Student: What is the target, and where is its site?

Tutor: It is an OmpA-like domain-containing protein from Pseudomonadota. The site spans one face of a helix and a neighbouring strand. All structures and binding outcomes here are computer predictions, not measurements.

Student: Here is the target sequence: MADRATTALAAIPVAERHEVIVHFMSGSAALTPAGKAALTQSLAYARKANRIVISGRTDSIGAGNPNQSLARARAFAVRDYLRRREPMLPALMVIEARGRCCFIASNDTPEGRRQNRRVEIVFSVPERVAP

And here is the starting minibinder: SPNEVSLFIVFAGGLPAYELREPRSPNGEPSEEDRKARRLRRLLRRAAAARSPAERAAIRRLAARVFYELFGERPPPNFRVAQ

Computed backbone of the complex, before any changes:
Amino acid sequence: MADRATTALAAIPVAERHEVIVHFMSGSAALTPAGKAALTQSLAYARKANRIVISGRTDSIGAGNPNQSLARARAFAVRDYLRRREPMLPALMVIEARGRCCFIASNDTPEGRRQNRRVEIVFSVPERVAP
Amino acid sequence: SPNEVSLFIVFAGGLPAYELREPRSPNGEPSEEDRKARRLRRLLRRAAAARSPAERAAIRRLAARVFYELFGERPPPNFRVAQ
């Protein structure tokens, strides 16, 4: 299984992807201490990446427009934190923000809503050694 | 694809660029971000075609406001949309 999957992936150009997820309190775009710690640990990948995709999300509570603004504010908070720590990052920054969308857990429970209130950050690192 | 809008902003000196990307709505309707990105692109085209420095500056001020709404910060002085 792994050898066949590796062989199939070898036919496609591959960059190493590293994903970080940070969570937010209800109605807030403020980074939590855990979120800041996770972003700080990710700085090694941020420095190496050629592309950083920052995707802001909310849970399903509230109206669409406020949730869209909140998703964007969360993505901006992550961007601003990374820039403060690394002002000259070379990577292309991609901002994606969509509220009340893309849920990874049930909105019917407090824990599920907590999981949905997040920013996903994907660092694409050109990690493959050239042949 | 008509389902996704990408806007690339290039700083003076060529690096780095922003990209605003909106995932397709399940209903296929354009988002408010999509509408603003199209407006920003249109404003920058109008500024490039302006016949006077004063007209260009006025249009670029409008473009800077839309940029702020999209990216939450003021644009760099020489920003343009990458083709």

What does the binder mutation Y18E do?

Tutor: Tyr18, on the binder's second strand, has no reliable contacts, because the starting design has no settled placement on the target. Predicted binding is weaker. The mutant is equally unsettled, so contacts offer no explanation.

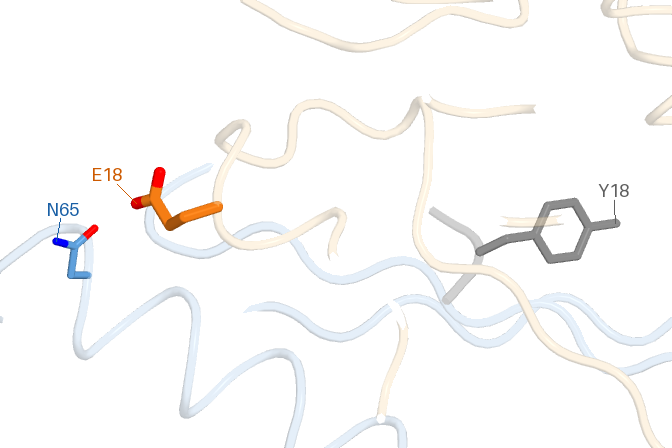
Y18E near target Asn65, with the old binder laid onto the new pose; in close-ups the old side chain is gray, the new one orange and target residues blue. Dashes in these pictures mark polar contacts in a single prediction; some don't hold up in repeat predictions, and the text doesn't count them.

Student: What about L15R, on the same strand?

Tutor: Leu15 likewise has no dependable partner. This mutant is predicted to bind more tightly and becomes the baseline. Arg15 only grazes the target's Pro90, too little to explain the gain.

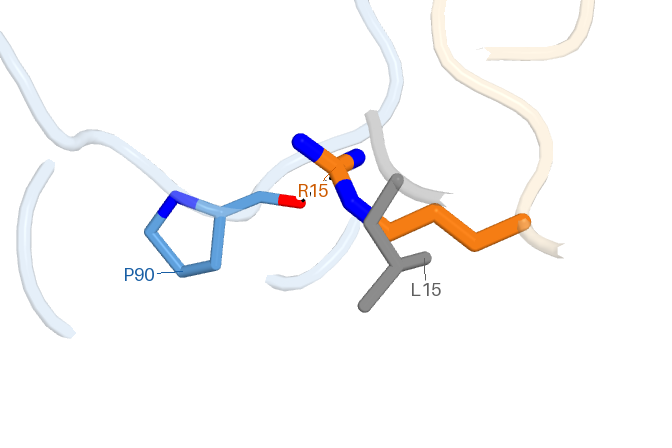
L15R with target Pro90.

Student: And A17Y?

Tutor: Ala17 hydrogen-bonds to the target's Met93, backbone to backbone. With tyrosine, predicted binding is stronger, so it is carried forward. Tyr17 keeps that bond and adds one to target Arg83. Elsewhere, binder Tyr18 gains a hydrogen bond to target Arg79, and binder Arg21 a salt bridge with target Glu96. The larger side chain may help seat the whole strand.

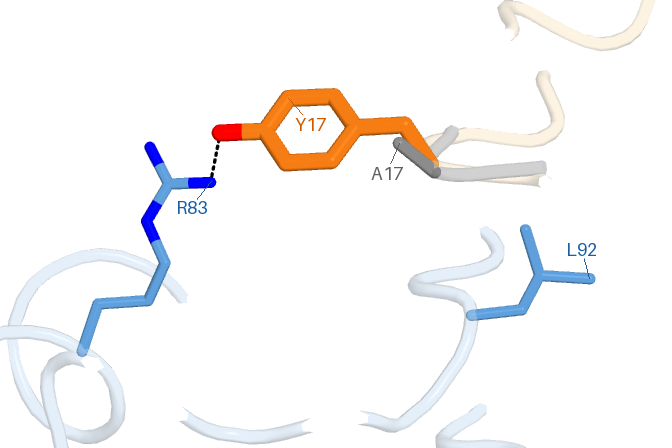
A17Y with target Arg83 and Leu92.

Student: How does Y17E compare?

Tutor: It replaces the tyrosine that bonds to the target's Arg83 and Met93. The mutant is predicted to bind far more weakly, and its placement becomes uncertain. A charge complementary to Arg83 is apparently no substitute for the ring.

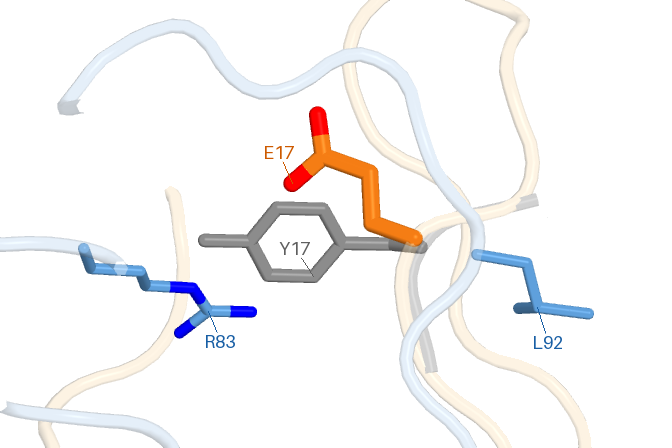
Y17E with target Arg83 and Leu92.

Student: Suppose Y18H and E73Q come together?

Tutor: Tyr18 hydrogen-bonds to the target's Arg79 and Arg83 and rests against Arg79, Met93 and Ile95. Glu73, in a binder loop, lies against Arg79 and forms a salt bridge with Arg83, near the like-charged Asp80. Predicted binding is much weaker, with no reliable arrangement. Disturbing partners of both arginines may be responsible, but the mutations cannot be judged separately.

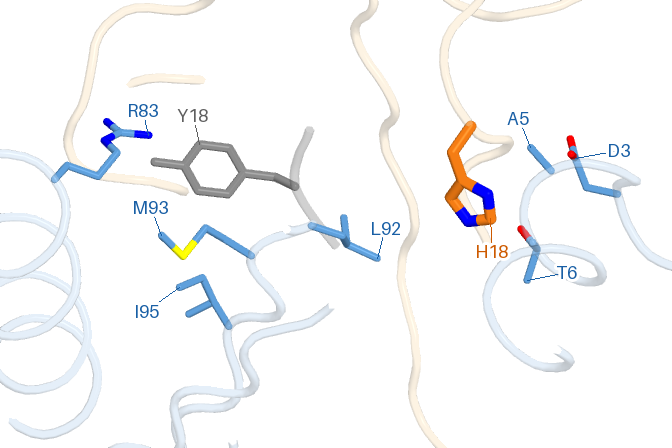
Y18H with target Arg83, Leu92, Met93 and Ile95 among the residues drawn, the mutant laid onto the earlier design's pose.

Student: What does Y18E do on the present baseline?

Tutor: Tyr18 has those same contacts with the target's arginines, Met93 and Ile95. This time predicted binding is stronger, giving a new baseline. Glu18 forms salt bridges with Arg79 and Arg83 and still touches Ile95. Binder Asn3 and Tyr17 also gain backbone hydrogen bonds to target Arg98 and Arg83, respectively. The same mutation was unfavorable at the start, which suggests that the charge pays only once the strand is held beside the arginines.

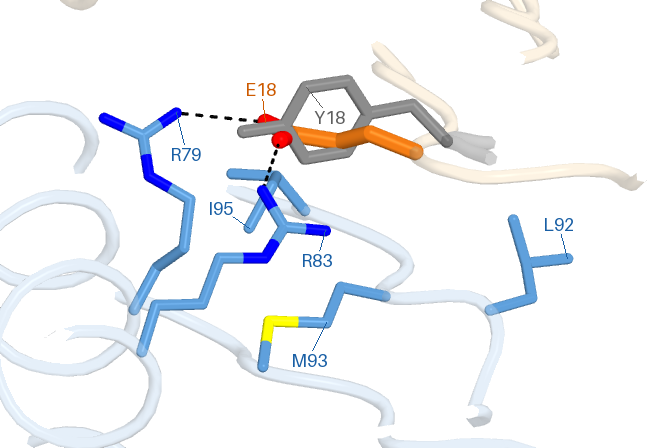
Y18E with target Arg79, Arg83, Leu92, Met93 and Ile95.

Student: How about Y17T?

Tutor: Tyr17 now lies against target Arg83 and hydrogen-bonds to it, while pairing with the Met93 backbone. Threonine makes predicted binding far weaker, and no clear pose remains. It suits strands and has a hydroxyl, but probably cannot cover the arginine as a ring does.

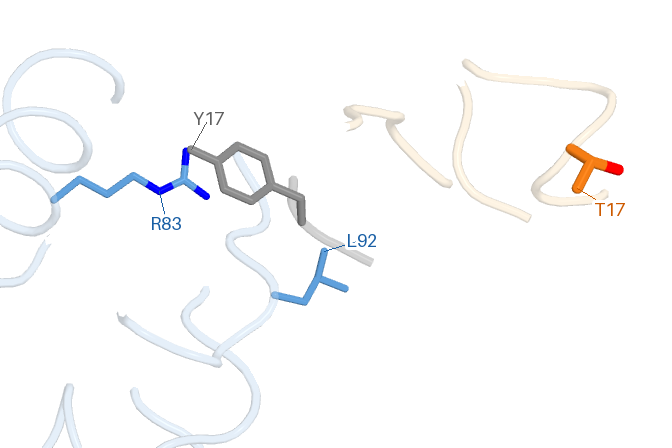
Y17T with target Arg83 and Leu92, the mutant laid onto the earlier design's pose.

Student: And V10L with K36L?

Tutor: Val10, on the binder's first strand, and Lys36, on its first helix, have no consistent contact with the target. The pair is predicted to bind more weakly. Neither leucine engages the target, so contacts leave this unexplained.

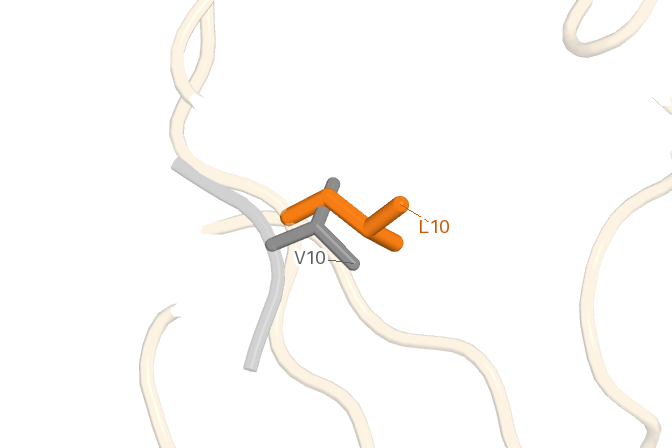
V10L, with no target residue close enough to be drawn.

Student: What happens with Y17R?

Tutor: Again the ring against target Arg83 goes. Predicted binding is far weaker, and the binder has no trustworthy placement. Besides losing the ring, it may suffer from putting a positive charge beside Arg83.

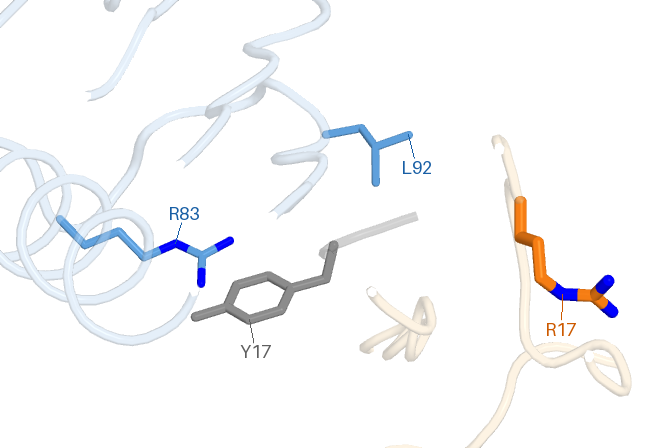
Y17R with target Arg83 and Leu92, the mutant laid onto the earlier design's pose.

Student: What of S6R with A12G?

Tutor: Ser6 and Ala12 sit on the first strand, without lasting target contacts. This mutant is predicted to bind much more weakly and loses its defined pose. Glycine can loosen a strand, but that is a guess, and either mutation could be responsible.

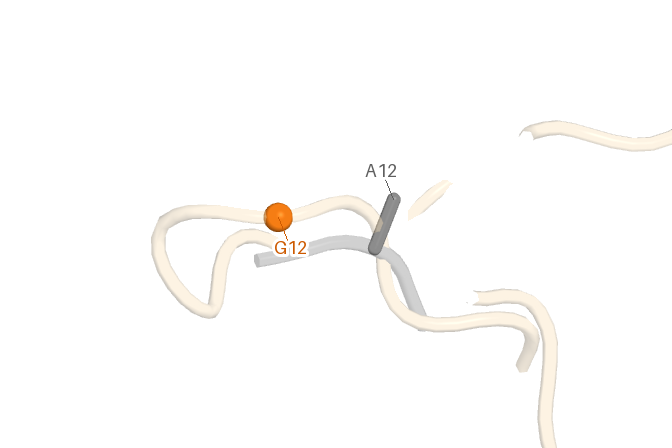
A12G, the mutant laid onto the earlier design's pose, with no target residue close enough to be drawn.

Student: And F8I with K36L?

Tutor: Neither Phe8, also on the first strand, nor Lys36 touches the target consistently. Predicted binding is far stronger, and both mutations join the baseline. The new residues make no stable target contacts either, so the effect may come through the binder's own fold. K36L also appeared in the unfavorable pair with V10L, so the accompanying mutation matters, but neither F8I nor K36L is tested alone.

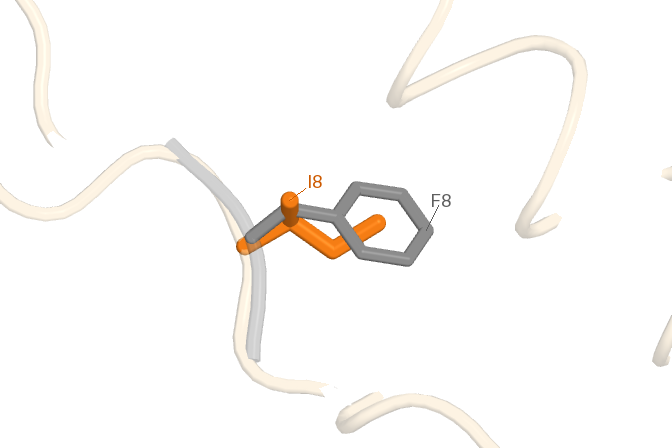
F8I, with no target residue close enough to be drawn.

Student: What does E33Q change?

Tutor: Glu33, on the first helix, rests against the target's Arg72. Predicted binding is about the same, and the baseline stays. Gln33 keeps the contact and adds a hydrogen bond to Arg72, so the negative charge seems dispensable here.

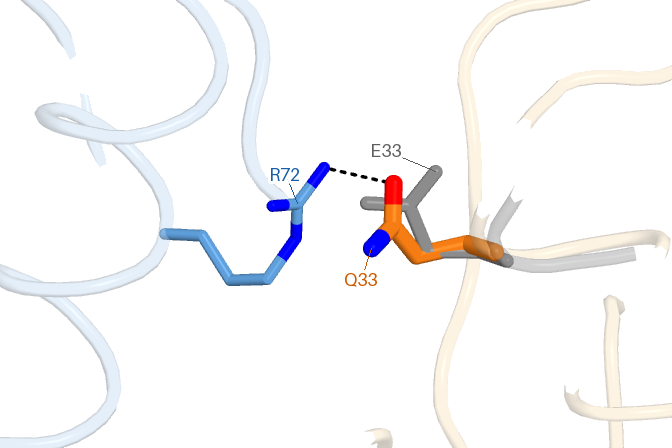
E33Q with target Arg72.

Student: And Y17F?

Tutor: This removes the hydroxyl from the tyrosine that lies against target Arg83 and bonds to it. Predicted binding hardly changes, so Tyr17 stays. Phe17 loses the side-chain hydrogen bond but keeps the packing and the backbone bonds to Arg83 and Met93. Since tyrosine outdoes alanine, glutamate, threonine and arginine, the aromatic ring is probably what counts.

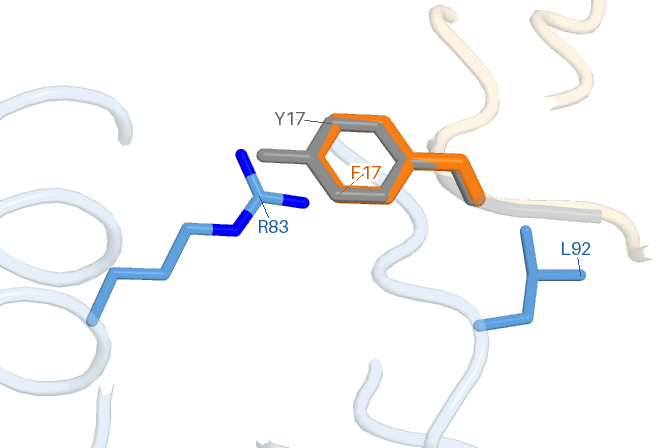
Y17F with target Arg83 and Leu92.

Student: How does F71H fare?

Tutor: Phe71, on the binder's second helix, makes a backbone hydrogen bond to target Arg79. The mutant is predicted to bind far more weakly, with its position left in doubt. A backbone bond alone does not explain that; perhaps the hydrophobic ring helps hold the helix in place.

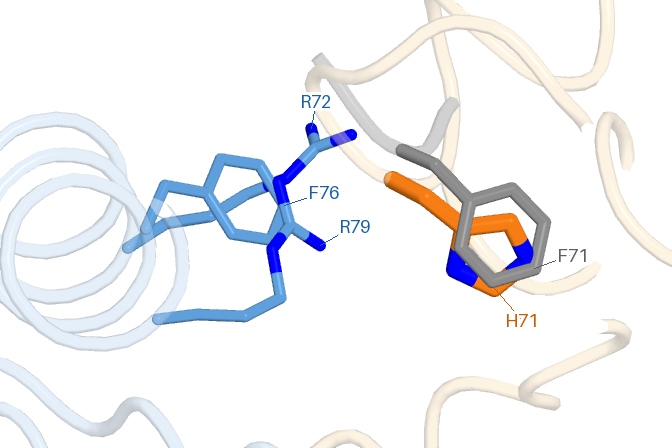
F71H with target Arg72, Phe76 and Arg79.

Student: What about R21Q?

Tutor: Arg21 pairs with the backbone of target Ile95, lies against Val94 and Glu96, and forms a salt bridge with Glu96, although the target's Arg51 is close. With glutamine, predicted binding is much weaker and no convincing pose emerges. The salt bridge likely outweighs any repulsion from Arg51.

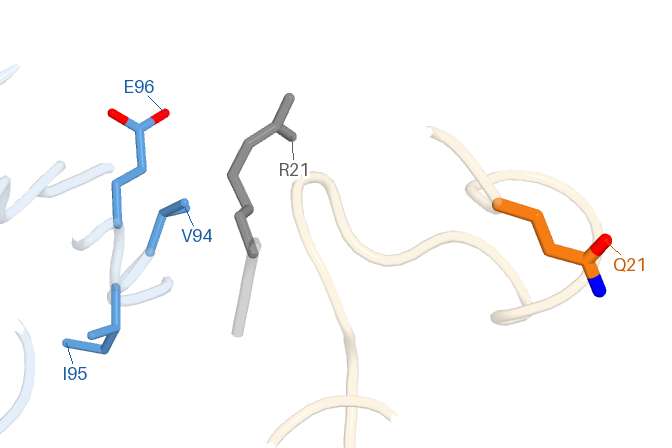
R21Q with target Val94, Ile95 and Glu96, the mutant laid onto the earlier design's pose.

Student: And E73W?

Tutor: Glu73 now forms salt bridges with both target Arg79 and Arg83, still near Asp80. Tryptophan leaves predicted binding far weaker. It only leans on Arg83, and binder Ser1 and Asn3 lose their backbone hydrogen bonds to target Glu96 and Arg98. This position seems to need charge pairing, which an aromatic ring cannot supply.

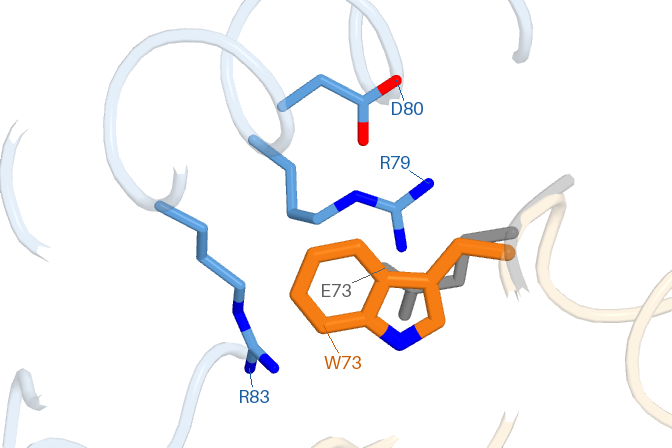
E73W with target Arg79, Asp80 and Arg83.

Student: What does E33D do?

Tutor: It shortens the glutamate lying against target Arg72. Predicted binding is essentially unchanged, so Glu33 remains. Asp33 forms a salt bridge with Arg72, but the position seems indifferent among these similar polar residues.

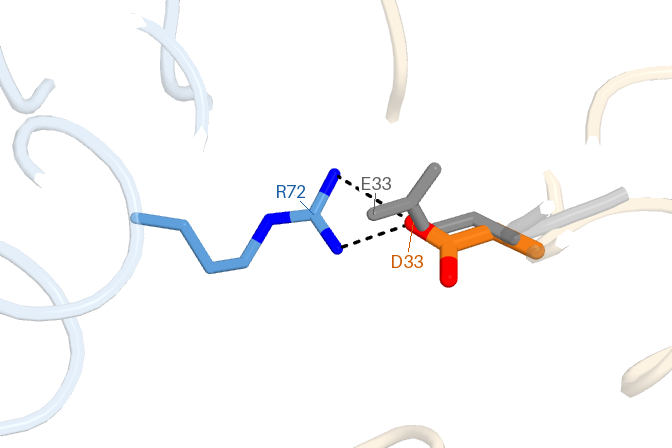
E33D with target Arg72.

Student: And E19D?

Tutor: Glu19, on the second strand, makes backbone hydrogen bonds with target Met93 and Ile95 and touches Val94. The mutant is predicted to bind far more weakly and has no dependable pose. Aspartate keeps the charge but is shorter and less suited to strands, which may disrupt the pairing.

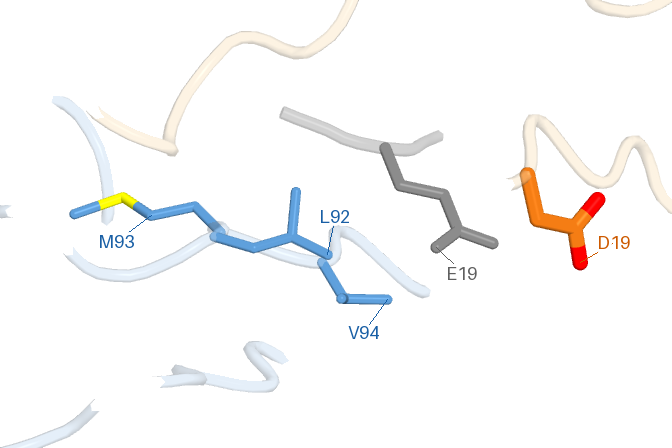
E19D with target Leu92, Met93 and Val94, the mutant laid onto the earlier design's pose.

Student: Which design comes out best overall?

Tutor: The one carrying F8I, L15R, A17Y, Y18E and K36L. It is predicted to bind far more tightly than the start, with a confidently modelled interface. Its sequence is: SPNEVSLIIVFAGGRPYEELREPRSPNGEPSEEDRLARRLRRLLRRAAAARSPAERAAIRRLAARVFYELFGERPPPNFRVAQ

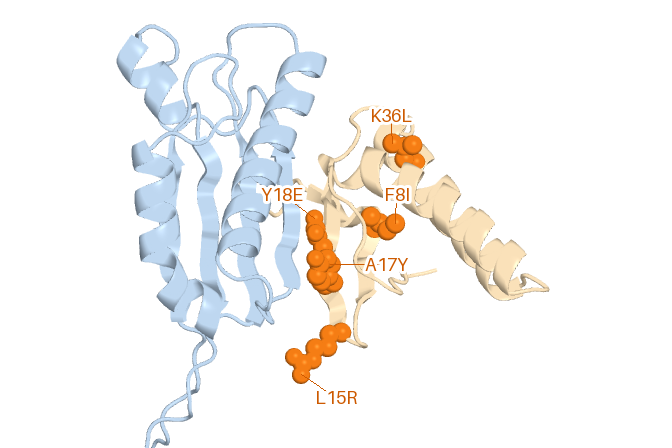
The whole final complex, with the target pale blue, the binder pale orange and side chains that differ from the start as orange spheres.

Student: So what does this target want from a binder?

Tutor: The predictions favor a strand whose residues 17, 19 and 21 pair with the backbone of target Met93 and Ile95. They favor an aromatic ring at binder position 17 against Arg83, glutamates at 18 and 73 facing Arg79 and Arg83, and arginine at 21 for Glu96. Binder Leu20 adds hydrophobic contact with target Phe76 and Ile95, though it is never varied.

They also favor keeping the binder's Glu19 and Phe71, and Ile8 with Leu36 as a pair, while position 33 accepts glutamate, glutamine or aspartate. The substitutions to avoid are small or charged residues at 17, aspartate at 19, glutamine at 21, histidine at 71 and tryptophan at 73.